# Side chains at the interface between a minibinder and a GNAT acetyltransferase

The starting design was a three-helix minibinder of 79 residues, set against a GNAT family N-acetyltransferase from Streptomycetaceae. All structures and binding outcomes here were computed, not measured.

Target sequence: MRYPVQEPLPFEDLPEVPTASPWCQRWREGRHTWAHVRDGGFDARRYTVDVIPDEPAKAFVLAHHYSGSYPAATHRLALYETSTGERRLSGVAVFGVPVSEAVLTKPLPQLRPYTESLVCLRFVLLDECPGNSESWFLARCFDALLAAGVRGVVSFADPVPRRTASGALVMPGHVGTIYAATNAVYAGRATARTVKLLPDGTVFHDRAAQKIRRQEQGCEYAAAQLTALGAPQIRPGSDPALWLREALAAVGARNLRHRGVHRWVFRLGRNRREREQIKLGLPAQRPYPKQPDPEAIAF

Starting binder: MSKKEEKLMKLEKAAIHKSAAKSFEKLAEKNKNNEKLYKKYKELHKIREEKFDEAYEELKADGVSMEELMEFIESLKKF

Co-folded model of the target and the binder:
Amino acid sequence: MRYPVQEPLPFEDLPEVPTASPWCQRWREGRHTWAHVRDGGFDARRYTVDVIPDEPAKAFVLAHHYSGSYPAATHRLALYETSTGERRLSGVAVFGVPVSEAVLTKPLPQLRPYTESLVCLRFVLLDECPGNSESWFLARCFDALLAAGVRGVVSFADPVPRRTASGALVMPGHVGTIYAATNAVYAGRATARTVKLLPDGTVFHDRAAQKIRRQEQGCEYAAAQLTALGAPQIRPGSDPALWLREALAAVGARNLRHRGVHRWVFRLGRNRREREQIKLGLPAQRPYPKQPDPEAIAF
Amino acid sequence: MSKKEEKLMKLEKAAIHKSAAKSFEKLAEKNKNNEKLYKKYKELHKIREEKFDEAYEELKADGVSMEELMEFIESLKKF
């Protein structure tokens, strides 16, 4: 599945499909499509959701998520397909804590960060999962989180399409939608910033750069991202900040002005009344985003 | 909801708290050289262990032993 990890789907962009429809949304070839249940559409009876240990969740996310990365998660849930009598891992959702508490406290000021609110860090399903499986899985994840005392989730959708230097589409840009998203709120764009776009279509994050400059734990993985693209190996005793500057130039990294990711806020509760008791610290914004951002740079 | 489904839900609640507690313990250890983050993650670990104990007390009232709960949690490691 090439769905973005931060996805809830927009409320008002949902197709005109009746509740309990035998038709479901299917992600194929970089776009959403619809499939009938008889043609392999989503059937909830063939799936379960359960807690998953960190190691298999990490393996699945590293294998199937376009970012190729797995952040430090605190809550992990798996989608299992069970129609064959064997339980097959078909999706993973991981939730955790942001570097800055403000990510949680700004949109959800009444909730204690990390205990009552979390970020959706990775959300990935196999391409074979039928449409609507994403929204169903997310809703079941929220049920489990609510049972554990979580009352809020913040998720981000990156609307900027990205391609490799050769033009292959890596990510089509996402605006965030969720099947059960009648309770999700669009809270506008996060802060605009300039990011480094690599020729493989990935972003070299400021945090990765910081790890290298400061030689923090895990900096070798960040450096490997660049050396895999042709940067010279870092030599013992060399200045890491100088190496980083030269490495980014050597791989052909480009600056991209990113206008901000879309921020989605979920309030969790047993019913609408409980969810609405949670005060939002950011205004709900309309219209909900409908299209990815225009491509800023061919690369 | 059947009594069997209620029991499973309580077992899963406890498992989630234990899993989160382990995650915060790992985060604390990963940040042991940053006193502020270390103390914060140790506090979060303690909170989740307390929530696990509370969830266990609900299970205990239903006749579930700690041994049975830990077997359930261990079974989640198998796919």
């Amino acid at each position: 599945m090439r769905y973005p990890v931060q996805e809830p789907l927009p409320f008002e962009d949902l197709p005109e499909v009746p509740t309990a429809s035998p038709w479901c949304q299917r992600w194929r070839e970089g776009r959403h499509t619809w499939a009938h249940v008889r043609d392999g559409g989503f059937d909830a009876r063939r799936y379960t959701v359960d807690v998953i240990p960190d190691e298999p969740a990490k393996a699945f996310v590293l294998a199937h998520h376009y970012s190729g990365s797995y952040p430090a998660a605190t809550h992990r849930l798996a989608l299992y397909e069970t129609s064959t009598g064997e339980r097959r891992l078909s999706g993973v959702a991981v939730f955790g804590v942001p570097v800055s508490e403000a990510v949680l406290t700004k949109p959800l000021p009444q909730l204690r960060p990390y205990t009552e609110s979390l970020v959706c860090l990775r959300f990935v399903l196999l391409d074979e999962c039928p449409g609507n499986s994403e929204s169903w899985f997310l809703a079941r994840c929220f049920d489990a989180l609510l049972a554990a005392g979580v009352r809020g989730v913040v998720s981000f959708a990156d609307p900027v399409p990205r391609r490799t230097a050769s033009g292959a589409l890596v990510m089509p840009g996402h605006v965030g939608t969720i099947y059960a998203a009648t309770n999700a709120v669009y809270a506008g764009r996060a802060t605009a910033r300039t990011v480094k776009l690599l020729p493989d279509g990935t972003v070299f994050h400021d945090r990765a750069a910081q790890k290298i400059r400061r030689q923090e734990q895990g900096c070798e993985y960040a450096a490997a991202q660049l050396t895999a693209l042709g940067a010279p190996q870092i030599r013992p005793g060399s200045d890491p900040a100088l190496w980083l500057r030269e490495a980014l130039a050597a791989v052909g990294a480009r600056n991209l002005r990113h206008r901000g990711v879309h921020r989605w806020v979920f309030r969790l509760g047993r019913n609408r009344r409980e969810r609405e008791q949670i005060k939002l610290g950011l205004p709900a914004q309309r219209p909900y985003p409908k299209q990815p951002d225009p491509e800023a740079i061919a690369f | 909801m059947s009594k069997k489904e209620e029991k499973l839900m309580k077992l899963e609640k406890a498992a989630i708290h234990k899993s989160a507690a382990k995650s915060f313990e790992k985060l604390a250890e990963k940040n042991k050289n940053n006193e502020k983050l270390y103390k914060k993650y140790k506090e979060l670990h303690k909170i989740r262990e307390e929530k696990f104990d509370e969830a266990y007390e609900e299970l205990k009232a239903d006749g579930v032993s700690m041994e049975e709960l830990m077997e359930f949690i261990e079974s989640l490691k198998k796919f």

Helix 1 ran across target Val51, Ala144, Ala148 and the strand from Thr74 to Arg76. Helix 2 lay against target Glu101, Tyr114 and Thr115, while helix 3 and the tail reached target Val51, Pro53, Pro56 and Tyr80. Each mutant was made from the running best and compared with it.

## Helix 1 at target Thr74

The first mutation, p.Phe24His, replaced a binder ring that rested on target Thr74 and Val97. Due to this change, the predicted interaction was badly undermined, and the starting design stayed. The mutant could not be placed reliably, but a smaller, more polar ring was probably a poor partner for those methyl groups.

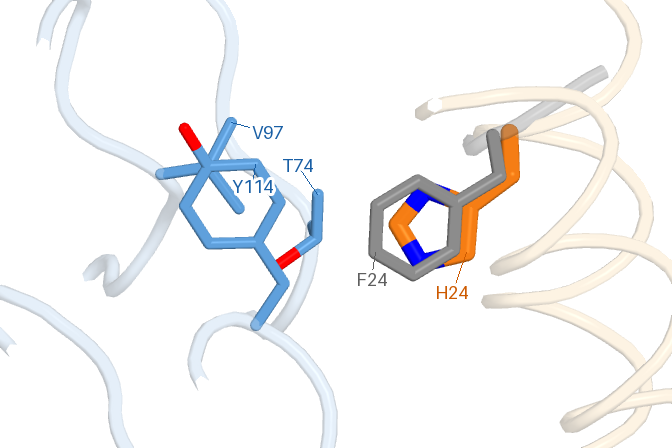
Here p.Phe24His is laid onto the earlier pose, with the old side chain gray, the new one orange, and target Thr74, Val97 and Tyr114 blue. Here and below, any dashes link polar atoms that lie close in one sampled model; some don't hold up in repeat predictions, and the text doesn't count them.

Next door, p.Ser23Glu altered a serine that touched target Thr74 and hydrogen-bonded to Arg76. Were the binder to take it on, the expected result would be a large loss of binding, so serine stayed. No dependable binding mode emerged. Glutamate can pair with arginine, but it may have been too long for a position so close to the strand.

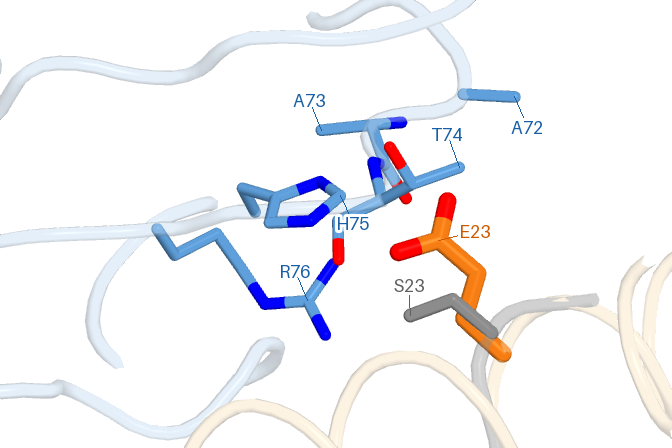
The p.Ser23Glu mutant is overlaid on the earlier pose beside target Ala72 through Arg76.

## Helix 3 and the tail

In helix 3, p.Phe72Tyr added a hydroxyl to a ring that had no consistent target contact. What it produced was much tighter predicted binding, and this mutant became the running best. Binder Tyr72 hydrogen-bonded to target Asp50, and binder Lys13 came to rest on target Ala147. The hydroxyl likely gave the carboxylate a donor while preserving the ring's own packing.

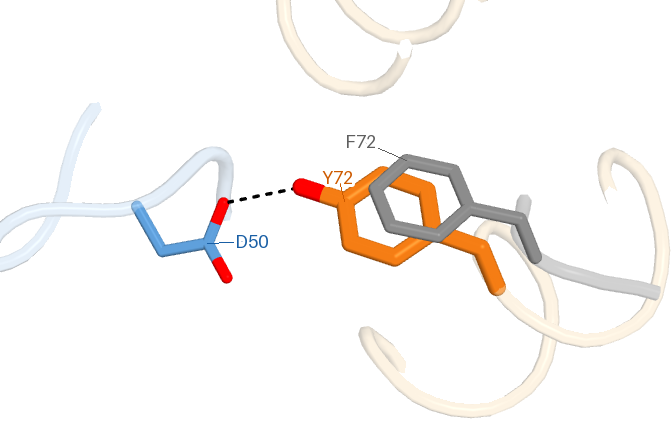
The site of p.Phe72Tyr is shown with target Asp50.

At the C-terminus, p.Phe79Asp replaced a ring then lying on target Tyr80 and Arg87. Due to the swap, the modelled interaction was weakened, and phenylalanine was retained. Aspartate still touched both residues and formed a salt bridge with Arg87. That charge pair apparently did not repay the loss of a broad aromatic surface.

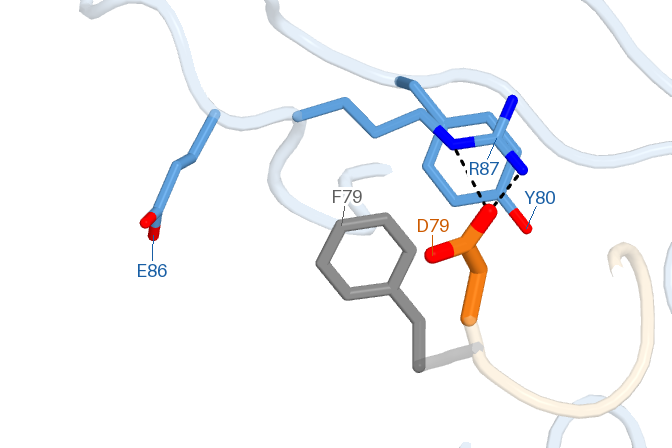
Target Tyr80, Glu86 and Arg87 appear around p.Phe79Asp.

## Polar contacts with target Arg76, Asp50 and Glu101

Back on helix 1, p.Ser19Asn changed another hydrogen-bond partner of target Arg76. Were it adopted, predicted binding would fall sharply, so the running best stood. The mutant found no convincing position on the target. Asparagine also forms hydrogen bonds, but its bulkier amide perhaps could not match the short reach of serine.

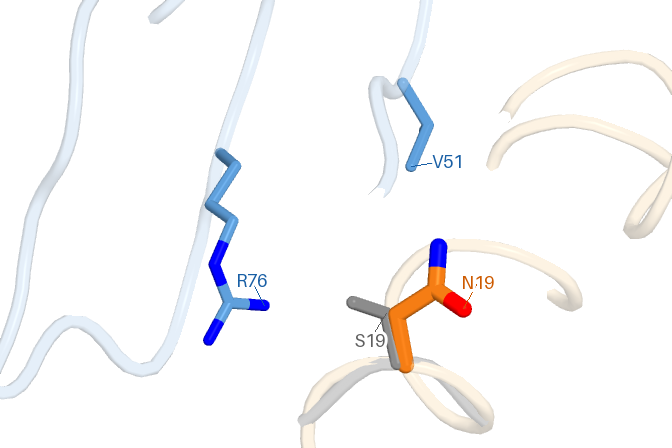
The p.Ser19Asn mutant is superimposed on the earlier pose near target Val51 and Arg76.

With p.Tyr72Glu, an acid replaced the tyrosine bonded to target Asp50. What this produced was far weaker computed binding, and tyrosine was kept. Binder Glu72 held no lasting contact with the target. It had neither the ring nor the donor, and Asp50 probably repelled it.

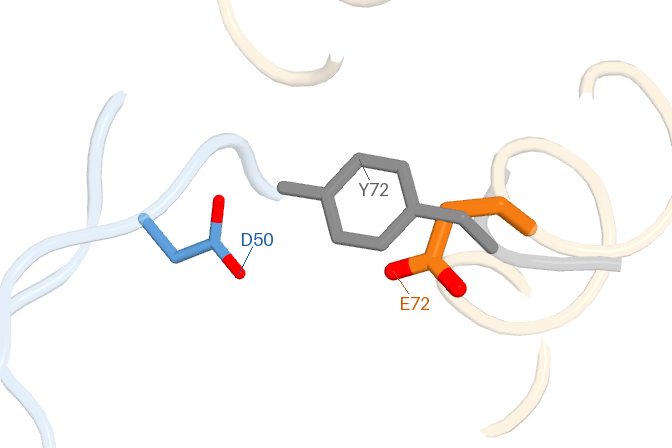
Target Asp50 is drawn next to p.Tyr72Glu.

On helix 2, p.Lys40Val removed a lysine that formed a salt bridge with target Glu101 and leaned on Tyr114. Due to this mutation, the predicted interaction was severely undermined, and it was dropped. Placement on the target became uncertain. Lysine presumably served through both its charged tip and its long hydrocarbon stem, whereas valine is short, neutral and less comfortable in a helix.

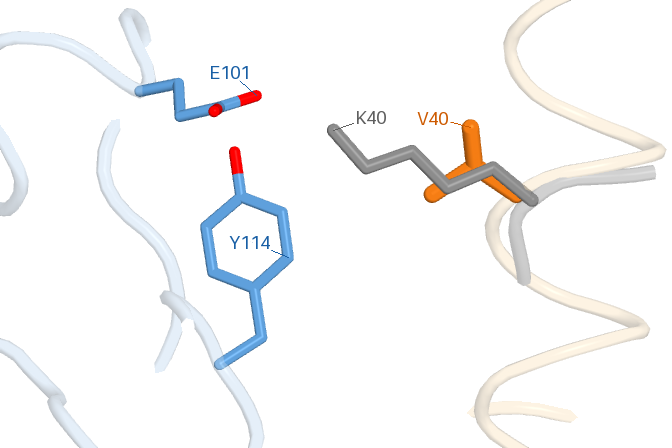
The p.Lys40Val site is shown with target Glu101 and Tyr114.

## Helix 1 along the target's strands

Near the start of helix 1, p.Leu8Lys replaced a leucine with no regular partner on the target. Were the binder to carry it, the expected result would be improved binding, which made this the running best, with Tyr72 retained. Binder Lys8 hydrogen-bonded to target Thr48 and the backbone of Val49. Binder Arg48 also traded a backbone hydrogen bond with target Ala148 for one with Tyr114. The amine likely reached polar groups that leucine could not use.

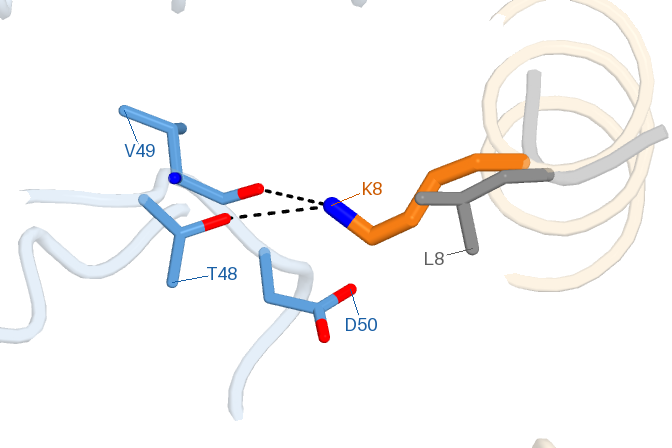
Target Thr48, Val49 and Asp50 are drawn with p.Leu8Lys.

Then p.Lys8Glu reversed the charge of that lysine, the partner of target Thr48 and Val49. What the reversal produced was much weaker predicted binding, so lysine remained. Binder Glu8 made no persistent contact and the binder shifted, with its Ala15 leaving target Val51 and its Phe24 leaving target Tyr114. Losing the donor and bringing an acid near target Asp50 could both have contributed.

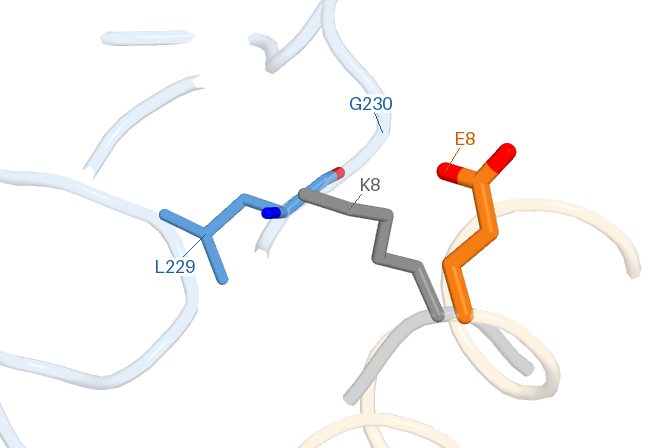
For p.Lys8Glu, the old binder is laid onto the new pose, with target Leu229 and Gly230 drawn.

The mutation p.Ser23Gln put a neutral amide in place of the serine contacting target Thr74 and Arg76. Due to it, the computed interaction was greatly weakened, and serine again stayed. Glutamine lay against target Ala73 and Thr74 but lacked the hydrogen bond to Arg76. Binder Phe24 also lost target Tyr114, and binder Arg48 lost its bond to target His75. Since glutamate had fared similarly, length seemed a likelier problem than charge.

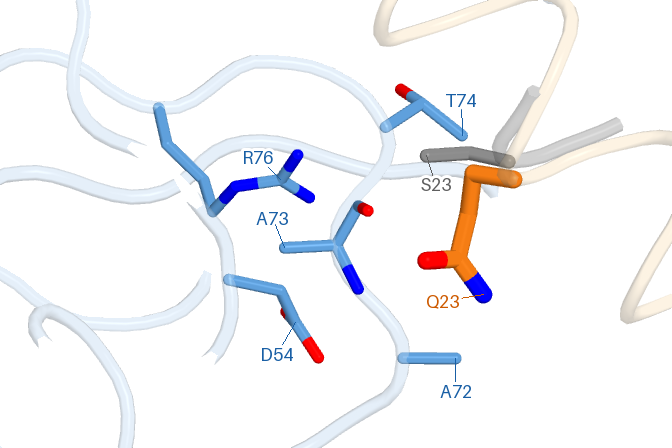
The p.Ser23Gln site appears among target Asp54, Ala72, Ala73, Thr74 and Arg76.

In p.Glu12Met, methionine replaced a glutamate that touched target Val51 and sat near the similarly charged Asp50. Were the binder to take this on, predicted binding would improve, and the mutant became the running best, keeping Lys8 and Tyr72. Binder Met12 nestled against both target residues. Binder Lys8 gained a salt bridge with target Asp50, and binder Met9 met target Asp143 and Ala144. In exchange, binder Lys8 and Arg48 lost bonds to the backbones of target Val49 and Thr115, respectively, and binder Lys77 left target Pro53. Relieving the repulsion while adding nonpolar surface probably outweighed those losses.

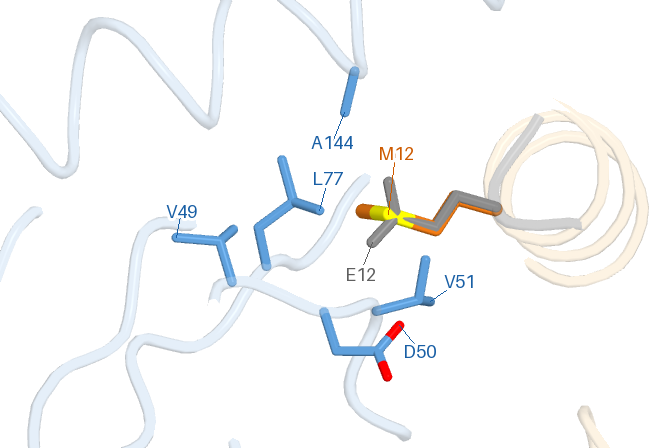
Target Val49, Asp50, Val51, Leu77 and Ala144 are shown around p.Glu12Met.

## Around target His75, Tyr114 and Ala148

On helix 2, p.Arg48Phe replaced an arginine hydrogen-bonded to target His75 and the backbone of Tyr114. What it produced was essentially unaltered predicted binding, and it was not carried forward. The ring settled against target His75 and Thr115, so new packing may have roughly offset the lost hydrogen bonds.

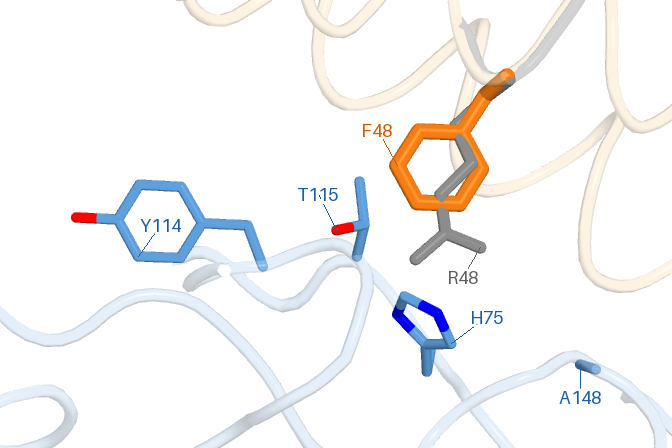
The p.Arg48Phe site is drawn with target His75, Tyr114, Thr115 and Ala148.

With p.Phe24Tyr, a hydroxyl was added to the helix 1 ring lying on target Thr74, Val97 and Tyr114. Due to this addition, the modelled interaction was undermined, and phenylalanine stayed. Tyrosine kept Thr74 and hydrogen-bonded to the Tyr114 backbone, but gave up packing against Val97 and Tyr114. Binder Arg48 let go of target His75 and gained bonds to the backbones of Thr115 and Ala148. As with histidine, polarity seemed ill suited to this patch.

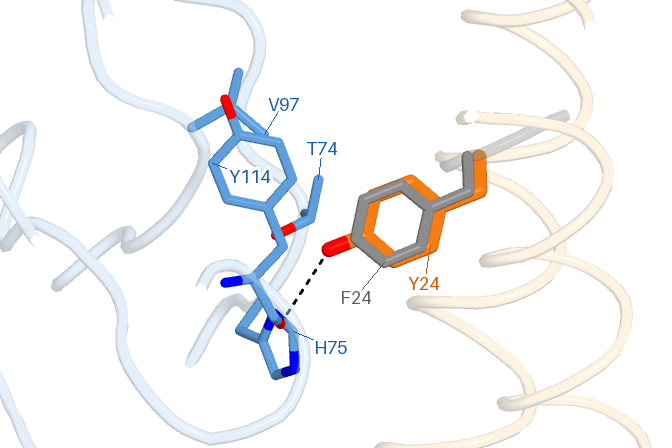
Target Thr74, His75, Val97 and Tyr114 appear beside p.Phe24Tyr.

Also on helix 1, p.Ile16Ala shortened a side chain that covered target Val51, Ala144 and Ala148. Were the binder to adopt it, little change in binding would be expected, and isoleucine was kept. Alanine only grazed target Val51, His75 and Ala148. Binder Ala20 gained contact with target Thr74, while binder Met9 lost target Ala144. The contacts did not clearly explain this tolerance.

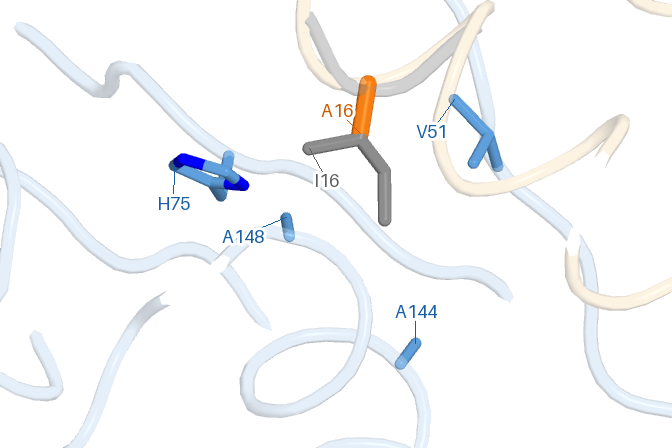
The p.Ile16Ala site is shown with target Val51, His75, Ala144 and Ala148.

## The whole interface

The best design overall carried p.Leu8Lys + p.Glu12Met + p.Phe72Tyr. Its predicted binding ranked far above that of the start, and its interface was modelled with confidence.

Final binder: MSKKEEKKMKLMKAAIHKSAAKSFEKLAEKNKNNEKLYKKYKELHKIREEKFDEAYEELKADGVSMEELMEYIESLKKF

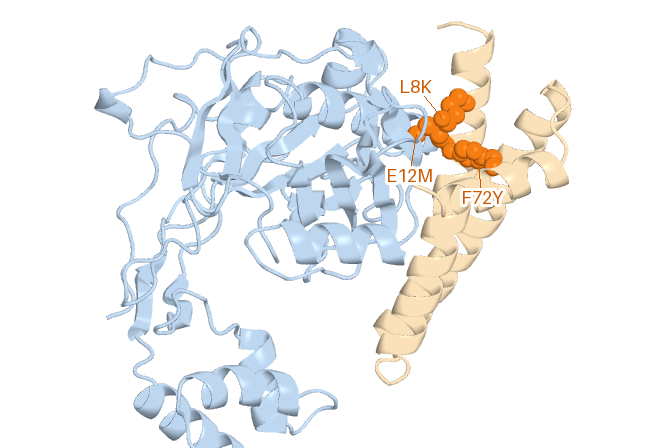
The final complex is shown with the target pale blue, the binder pale orange, and the side chains that differ from the start as orange spheres.

Around target Asp50, the predictions favored a lysine at binder position 8, an uncharged methionine at 12 and a tyrosine donor at 72. Acids were disfavored at each. Along the strand bearing target Arg76, they favored small serines at binder positions 19 and 23 over the longer polar residues tried.

They also favored phenylalanine at binder position 24, against target Thr74, Val97 and Tyr114, and at 79, against target Tyr80, with polar replacements best avoided at both. At binder position 40, a long, positive lysine reaching target Glu101 was much preferred to valine. Binder positions 16 and 48 looked more forgiving, though only one substitution was tried at each.